A minibinder and the N-terminal face of the NUDIX protein YjhB

The surface considered here lies on ADP-ribose pyrophosphatase YjhB, a NUDIX-family protein from Bacillota. It brings together the target's first dozen or so residues, which form a mostly greasy loop, an edge strand running from Tyr86 to Ser90 with the loop after it, a charged patch around Asp42, Lys43 and Glu45, and a stretch near the C-terminus around Tyr138. The binder was a 67-residue minibinder with one long N-terminal helix, three strands and a loose, acidic tail. The structures and the verdicts on binding were both computed from predicted models, and nothing here was measured.

Target sequence: MIKLNEKNHIFHIGERENHMIVRDCAGGIVFCGDRVLMILNDKHEWSFPKGVVRPGQKMTEIAVKRIKAEAGVDASIIAPCGKTKYEFFSVTRRKPVHNNVSWFVMKAEKDEVNASLSEGFVDARFFTIEEALETITYSQDKSLLMMAYQRYKEIV

Starting binder sequence: DEEAEVAANIAAMQLFIDDFLRDPAAFPKGARKWYNIKGRRVALTVTLSGELILSRKPPGASDDDDQ

Computed backbone of the complex, before any changes:
């Protein structure tokens, strides 16, 4: 039985929490002109493409591969862009999950997209920056977009 | 009052979790329910793969709610 902890309004889920799932991830903020790529996942969240980096894999390689796999976009890295993290509790696995994401500013020459349903993505689109800020699900991603766009403008 | 509202919301979340664990196939993929816990929004979400997740930073949270 999973039991929520009410005392400090902090979720304490699971009786045996000796293992937390920590994932190192790499992702990309991809620009084409003054538009930025976003994807809609199976949780109805608009965000940037990213993927898990396993031991022995290069973060830059994973970022590029995930952009292609999730959104069908060919993109190249032009600069690093900082890190975000987010967490959730997997009720079915009975474990907290902590994702640490390293981000890269990337450029695409074409704005054609093809969201991968088989990868769990239901839409992909290039947005204007204003539209993206209105559409992004998590506030950390809004800050990331602004920083990424500033760096993009400084380089391109 | 606020404490009673929080307790009711936690009980509703617990019921959702218990119901899901009892019969996961009865829940539509992509289903999401929001709850308010002392001004903090949390979500229970059924993923496309049928996994139930609980997140403490749901969509629409202000920048001040980030950690």
């Amino acid at each position: 039985m999973i039991k929520l902890n009410e005392k400090n309004h902090i979720f304490h889920i699971g009786e045996r929490e000796n293992h937390m799932i920590v994932r190192d991830c790499a992702g990309g903020i991809v620009f084409c002109g003054d538009r930025v790529l976003m994807i809609l996942n199976d949780k109805h969240e608009w965000s940037f493409p990213k993927g898990v980096v396993r031991p022995g894999q290069k973060m830059t390689e994973i970022a590029v591969k995930r952009i292609k796999a999730e959104a069908g976009v060919d993109a190249s890295i032009i600069a690093p862009c900082g890190k975000t993290k987010y967490e959730f509790f997997s009720v079915t696995r009975r474990k907290p999950v902590h994702n640490n994401v390293s981000w890269f500013v990337m450029k695409a020459e074409k704005d054609e997209v093809n969201a991968s349903l088989s990868e769990g993505f239901v839409d992909a689109r290039f947005f204007t920056i204003e539209e993206a800020l209105e559409t992004i699900t998590y506030s950390q991603d809004k800050s990331l977009l602004m920083m990424a766009y500033q760096r993009y403008k400084e380089i391109v | 009052d606020e404490e009673a509202e929080v307790a009711a919301n936690i009980a509703a979340m617990q019921l959702f979790i218990d119901d899901f664990l009892r019969d996961p196939a009865a829940f539509p993929k992509g289903a999401r329910k929001w709850y308010n816990i002392k001004g903090r929004r949390v979500a229970l979400t059924v993923t496309l793969s049928g996994e139930l997740i609980l997140s403490r930073k749901p969509p629409g949270a202000s920048d001040d709610d980030d950690q």

The starting binder had no reliable predicted placement on the target, so its contacts could not be read. It served as the first parent, the design against which the next replacement was judged.

The first design carried I17F + D18E + S55E. Ile17 and Asp18 sat on the binder's first helix and Ser55 on its third strand. One would expect this variant, compared with the parent, to bind the target more weakly, so the parent was kept. The replacements brought in a bulky aromatic ring, a slightly longer acid and a new negative charge. Neither model placed the binder dependably, so the contacts cannot say which of the three mattered.

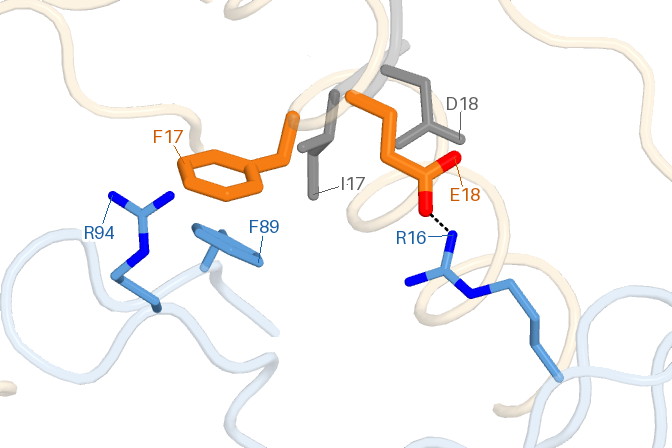
Close-up of I17F and D18E with the old binder laid onto the new pose, old side chains in gray, new ones in orange, and the target's Arg16, Phe89 and Arg94 in blue. Each close-up shows one of several predicted models, with close polar atoms joined by dashes; the discussion ignores those that don't recur across predictions.

The second design carried G30S, in a binder loop between the helix and the first strand. Note on G30S: predicted binding went up, and this design became the new parent. Gly30 had no readable contact before the change. Ser30 lightly touched the target's Asp42. A small polar side chain is plausibly at home beside an acid, though so slight a contact may not account for the whole gain.

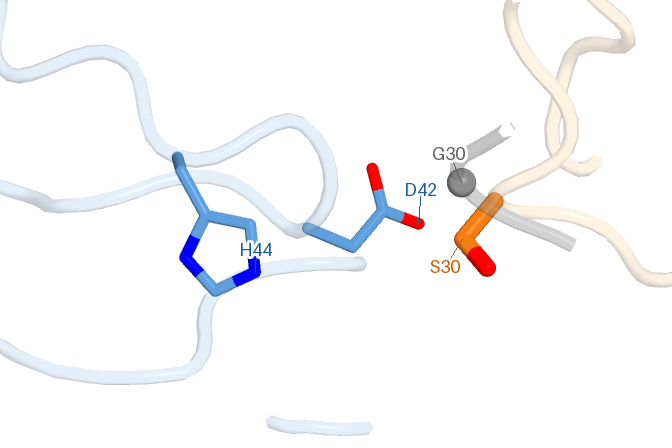
Close-up of G30S beside the target's Asp42 and His44.

The third design carried L48K + E51D + L54I, one replacement in the loop before the binder's third strand and two on the strand itself. This variant was predicted to be a far stronger binder than the parent, and it became the new parent. Leu48 had rested on the target's Glu119 and Gly120, whereas Lys48 formed a salt bridge with Glu119. Asp51 kept the salt bridge that Glu51 had made with the target's Arg93, and still touched Thr92. Ile54 kept its backbone pairing with the target's Phe89 and its contact with Ile10, and now also reached Phe89 and Val91 with its side chain. Elsewhere, the binder's Leu21 met the target's Val91, and the backbones of Lys29 and Val46 each bonded to Lys43, while Leu52 gave up its backbone bonds to Thr92. Opposite charges at Glu119 probably helped, but the three changes came together and the gain cannot be divided among them.

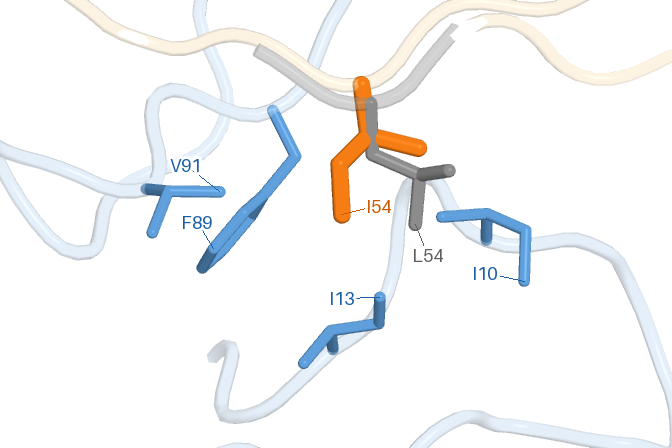
Close-up of L54I among the target's Ile10, Ile13, Phe89 and Val91.

The fourth design carried M13L, on the binder's helix. After M13L, the binder was predicted to show a large loss in affinity relative to the parent, which was kept. Met13 had lain against the target's Leu4, while Leu13 only grazed Ile10. The whole pose moved: the binder's Ile10 lost Leu4, Ile54 lost the target's Ile10, and Lys48 exchanged its salt bridge with Glu119 for a hydrogen bond to that residue's backbone. Ser55 gained a contact with Phe88. Both side chains are greasy, so shape is the likelier issue, with the longer, more flexible methionine perhaps reaching Leu4 better.

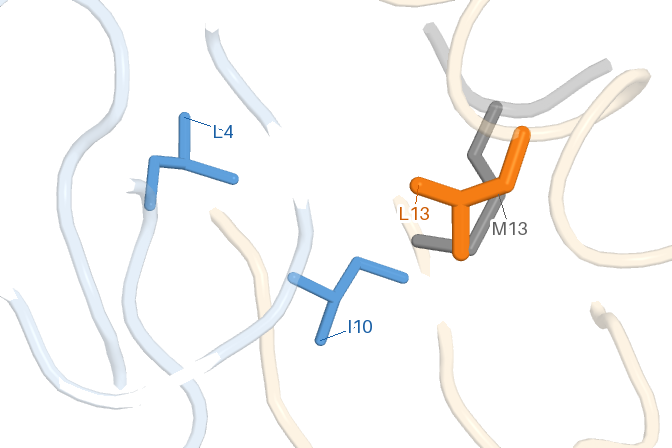
Close-up of M13L near the target's Leu4 and Ile10.

The fifth design carried L52F, in the middle of the binder's third strand. The variant's predicted binding underperformed the parent by a wide margin, and the parent stayed. Leu52 had paired backbone to backbone with the target's Val91 and covered it with its side chain. With Phe52 the model no longer gave a dependable placement. The ring may simply have been too large for the space leucine had filled.

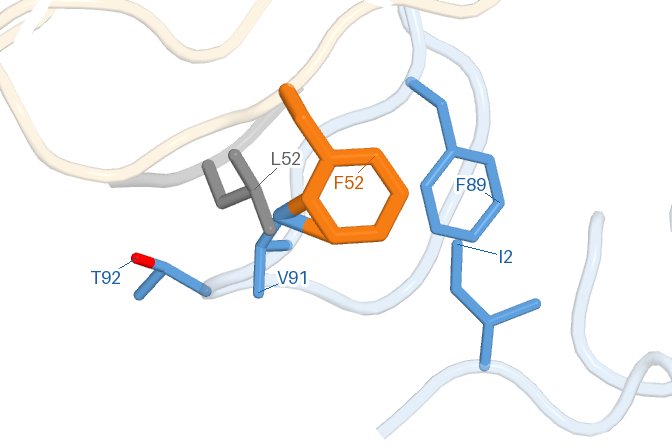
Close-up of L52F near the target's Ile2, Phe89, Val91 and Thr92.

The sixth design carried A61E, in the binder's C-terminal loop. Under A61E, the interface was predicted to become neither clearly stronger nor clearly weaker, and the parent was retained. Ala61 had just reached the target's Tyr138. Glu61 lay more fully against Tyr138 and Ser139, and its side chain made a hydrogen bond to the backbone of Ser139. The contacts do not show why these additions brought no predicted benefit.

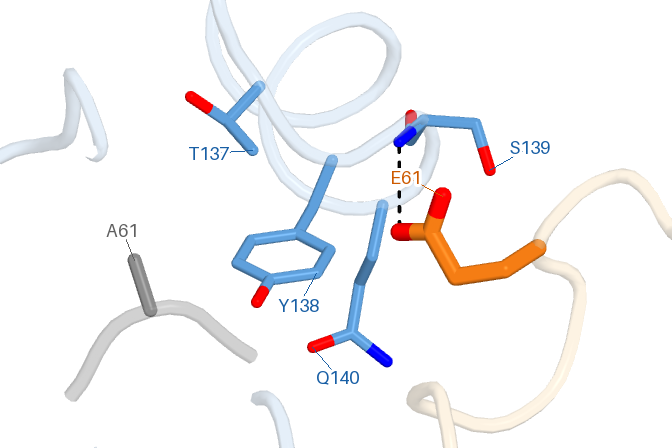
Close-up of A61E with the old binder laid onto the new pose, near the target's Thr137, Tyr138, Ser139 and Gln140.

The seventh design carried F20L + S30F + L52K, touching the helix, the loop after it and the third strand. One would expect this variant to bind the target much more weakly than the parent, which was kept. In the parent, Phe20 rested on the target's Thr92, Ser30 on Asp42 and Leu52 on Val91. No dependable placement survived the changes. A greasy ring beside Asp42 and a charge against Val91 both look unfavorable, but the loss belongs to the three replacements jointly.

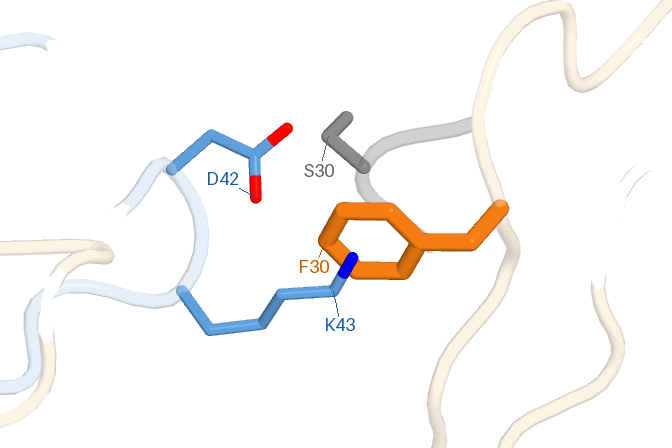
Close-up of S30F, with the variant laid onto the earlier design's pose, near the target's Asp42 and Lys43.

The eighth design carried L52E alone. Note on L52E: predicted binding went down, and by a large amount, so the parent stayed. Leu52's backbone pairing with the target's Val91 and its side-chain contact there could no longer be seen, because the model again lost its footing. An acid is a poor partner for a greasy valine, which probably explains much of the drop.

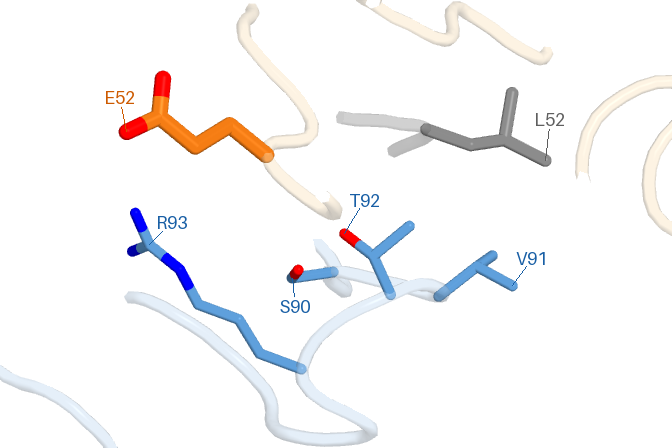
Close-up of L52E, with the variant laid onto the earlier design's pose, near the target's Ser90, Val91, Thr92 and Arg93.

The ninth design carried L21V, near the end of the binder's helix. This variant was predicted to be about the same as the parent in binding, and the parent was kept. Leu21 had covered the target's Val91, while the shorter Val21 scarcely reached it. Meanwhile the side chain of the binder's Asp51 gained hydrogen bonds to Ser90 and to the backbone of Thr92, and Ile53 lost its contact with Ser90. The smaller greasy contact may have been offset by the new polar ones.

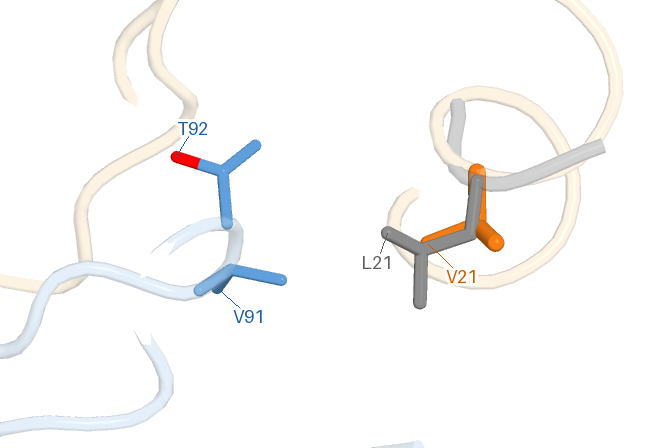
Close-up of L21V near the target's Val91 and Thr92.

The tenth design carried E3I, close to the start of the binder's helix. After E3I, the binder was predicted to show a loss in affinity relative to the parent, which stayed in place. Neither Glu3 nor Ile3 held a lasting contact with the target, and nothing else at the interface changed noticeably. The contacts therefore offer no explanation.

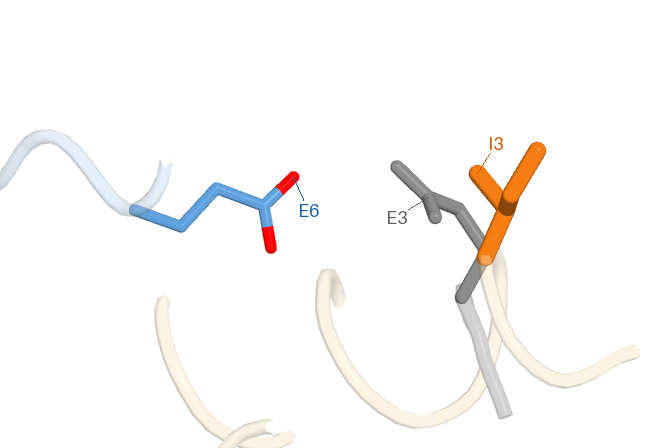
Close-up of E3I, with the target's Glu6 drawn.

The eleventh design carried K29E, in the loop beside Ser30. Its predicted binding fell far short of the parent's, and the parent was kept. The backbone of Lys29 had bonded to the target's Lys43. That bond vanished, and Glu29 placed a negative charge near the target's Asp42. Lys48 also lost its salt bridge with Glu119, while Asp51 gained a hydrogen bond to Ser90. Repulsion between like charges at Asp42 is a reasonable inference for at least part of the loss.

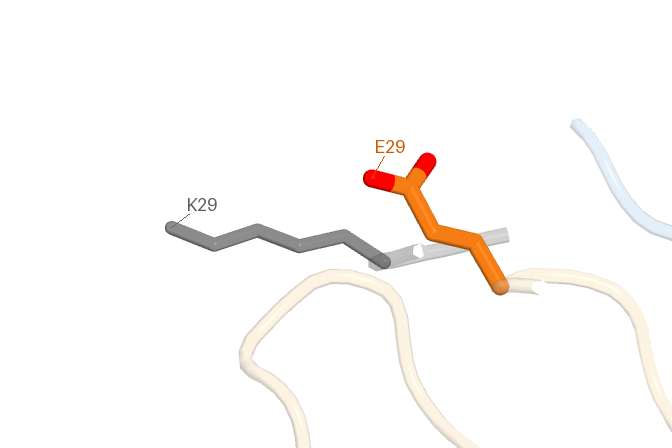
Close-up of K29E in the binder loop, with no target residue close enough to be drawn.

The twelfth design carried D63Q, in the acidic tail. Under D63Q, the interface was predicted to be about as strong as before, and the parent was retained. Neither Asp63 nor Gln63 kept a lasting contact with the target. The one gain was a hydrogen bond from the backbone of the binder's Gln67 to the target's Arg54. Removing a charge that touched nothing would plausibly matter little.

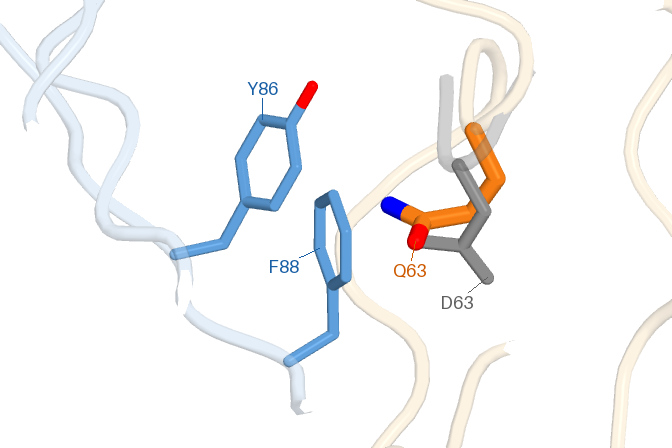
Close-up of D63Q, with the target's Tyr86 and Phe88 drawn.

The thirteenth design carried D66Y, next to the binder's last residue. One would expect this variant to bind the target more tightly than the parent, and it became the new parent. Asp66 had lightly touched the target's Arg23 and Arg93, while Tyr66 lightly touched Tyr138 instead. Around it, Ala61 settled against Tyr138, Gly60 paired backbone to backbone with Gln140, and Ser55 met Phe88, though Ile53 lost Ser90. An aromatic side chain may suit the neighborhood of Tyr138, but its own contact was slight, and much of the visible change lay in the nearby loop.

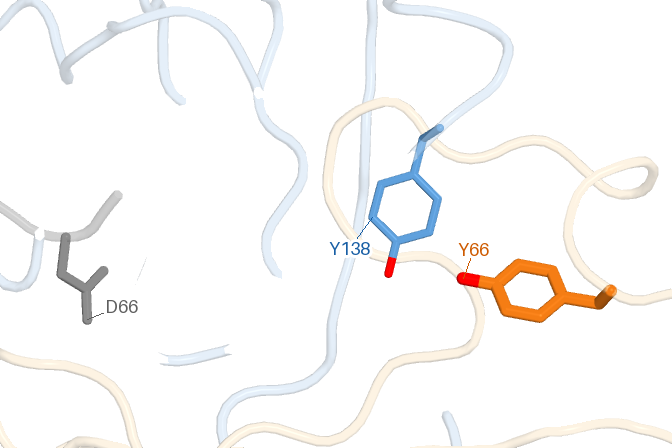
Close-up of D66Y with the old binder laid onto the new pose, near the target's Tyr138.

The fourteenth design carried A61E again, now alongside Tyr66. Note on A61E in this setting: predicted binding went down, and the parent was kept. Ala61 had lain against the target's Tyr138, but Glu61 held no lasting contact. The pose shifted, and Ser55 lost Phe88, Pro59 lost Tyr86 and Gly60 lost its pairing with Gln140. The larger, charged side chain perhaps no longer fitted once the loop had settled. The same replacement had been neutral in the earlier parent, so its effect depended on its surroundings.

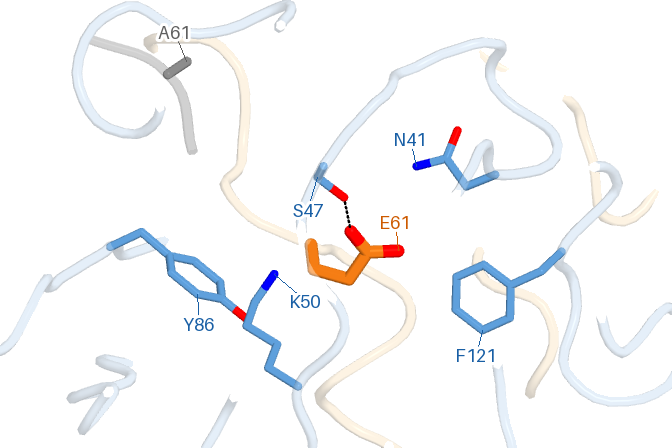
Close-up of A61E with the old binder laid onto the new pose, near the target's Asn41, Ser47, Lys50, Tyr86 and Phe121.

The fifteenth design carried V46E, on the binder's second strand. This variant was predicted to be a far weaker binder than the parent, which stayed. The backbone bond from position 46 to the target's Lys43 survived, so that contact does not explain the result. The losses lay on the helix, where Met13 and Ile17 left the target's Leu4 and Gln14 lost its hydrogen bond to the backbone of Ile2. Trading a greasy side chain for a charged one may have disturbed the binder more broadly.

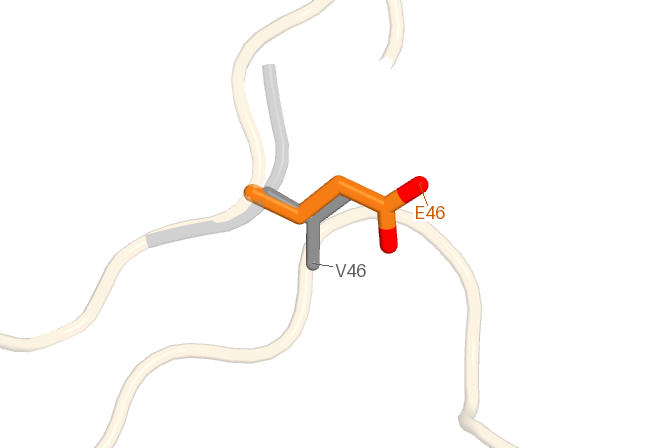
Close-up of V46E on the binder's second strand, with no target residue close enough to be drawn.

The sixteenth design carried Q14V, on the helix. After Q14V, the binder was predicted to show a loss in affinity relative to the parent, which was kept. The side chain of Gln14 had made hydrogen bonds to the backbone of the target's Ile2 and Leu4 while also resting on Leu4. Val14 only skimmed both residues, and Lys48 drew away from Glu119. Valine's side chain cannot form hydrogen bonds, which fits the loss.

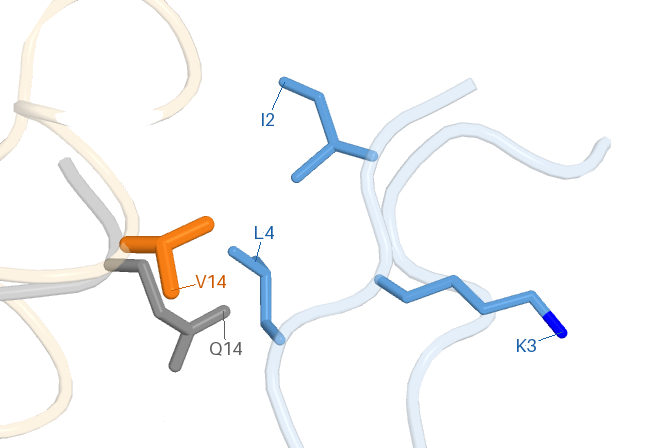
Close-up of Q14V near the target's Ile2, Lys3 and Leu4.

The seventeenth design carried I10M + V46D + D65E, on the helix, the second strand and the C-terminal loop. Its predicted binding fell far below the parent's, and the parent was kept. Ile10 had touched the target's Leu4 and Glu6, the backbone of Val46 had bonded to Lys43, and Asp65 had rested on Tyr138 and Ser139, with side-chain hydrogen bonds to Ser139 and its backbone. None of this could be read in the new model, which had no dependable placement. The acid at position 46 is a likely contributor, given the result with V46E, but the three effects cannot be separated.

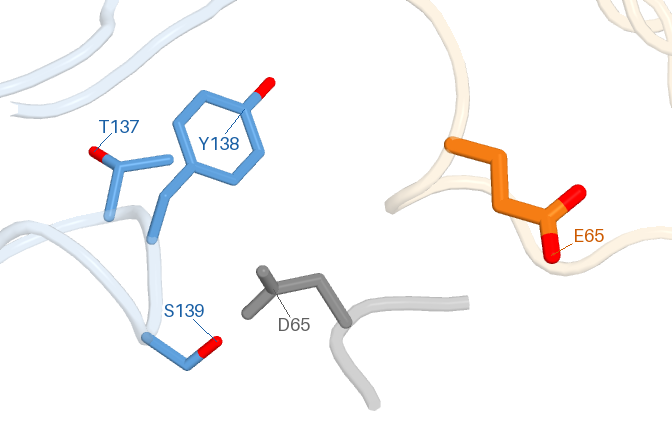
Close-up of D65E, with the variant laid onto the earlier design's pose, near the target's Thr137, Tyr138 and Ser139.

The best design overall was therefore the one completed by D66Y. It carried G30S + L48K + E51D + L54I + D66Y relative to the start, and was predicted to bind far more strongly than the starting binder.

Final binder sequence: DEEAEVAANIAAMQLFIDDFLRDPAAFPKSARKWYNIKGRRVALTVTKSGDLIISRKPPGASDDDYQ

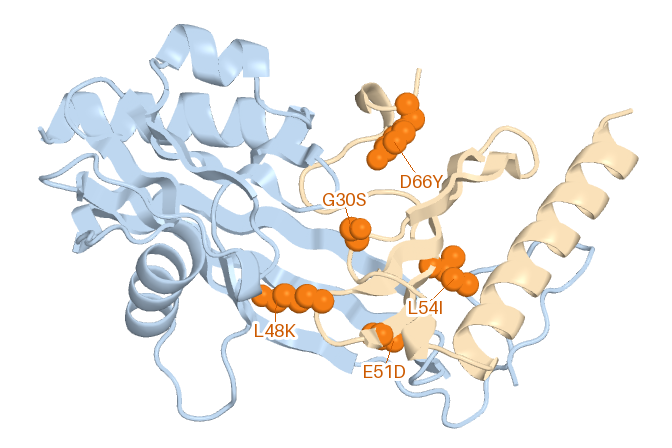
The whole final complex, with the target in pale blue, the binder in pale orange and the side chains that differ from the start shown as orange spheres.

Taken together, the predictions favored a binder that met each part of this surface with matching chemistry. Against the target's N-terminal loop, they favored a helix with greasy side chains at positions 10, 13 and 17 and a glutamine at 14 to bond with the backbone of Ile2 and Leu4. Methionine was clearly preferred to leucine at 13, while the evidence at 10 and 17 came only from combined changes. Along the target's edge strand, leucine at 52 was the firmest preference: phenylalanine and glutamate each failed alone, and lysine failed in company. Isoleucine at 54 and aspartate at 51, facing Arg93, belonged to a successful trio, as did lysine at 48, facing Glu119, so their separate worth is unproven. Position 21 tolerated either leucine or valine.

Near Asp42, the predictions favored a small polar serine at 30 and lysine rather than glutamate at 29. At 46 they favored valine over acids, most clearly over glutamate. Around Tyr138, they favored tyrosine at 66 and, once that was present, a small alanine at 61, while aspartate at 65 made good contacts but was tested only in a group. What the predictions advised against was charge placed against the greasy strand, a negative charge near Asp42, and the assumption that a replacement harmless in one parent would stay harmless in the next.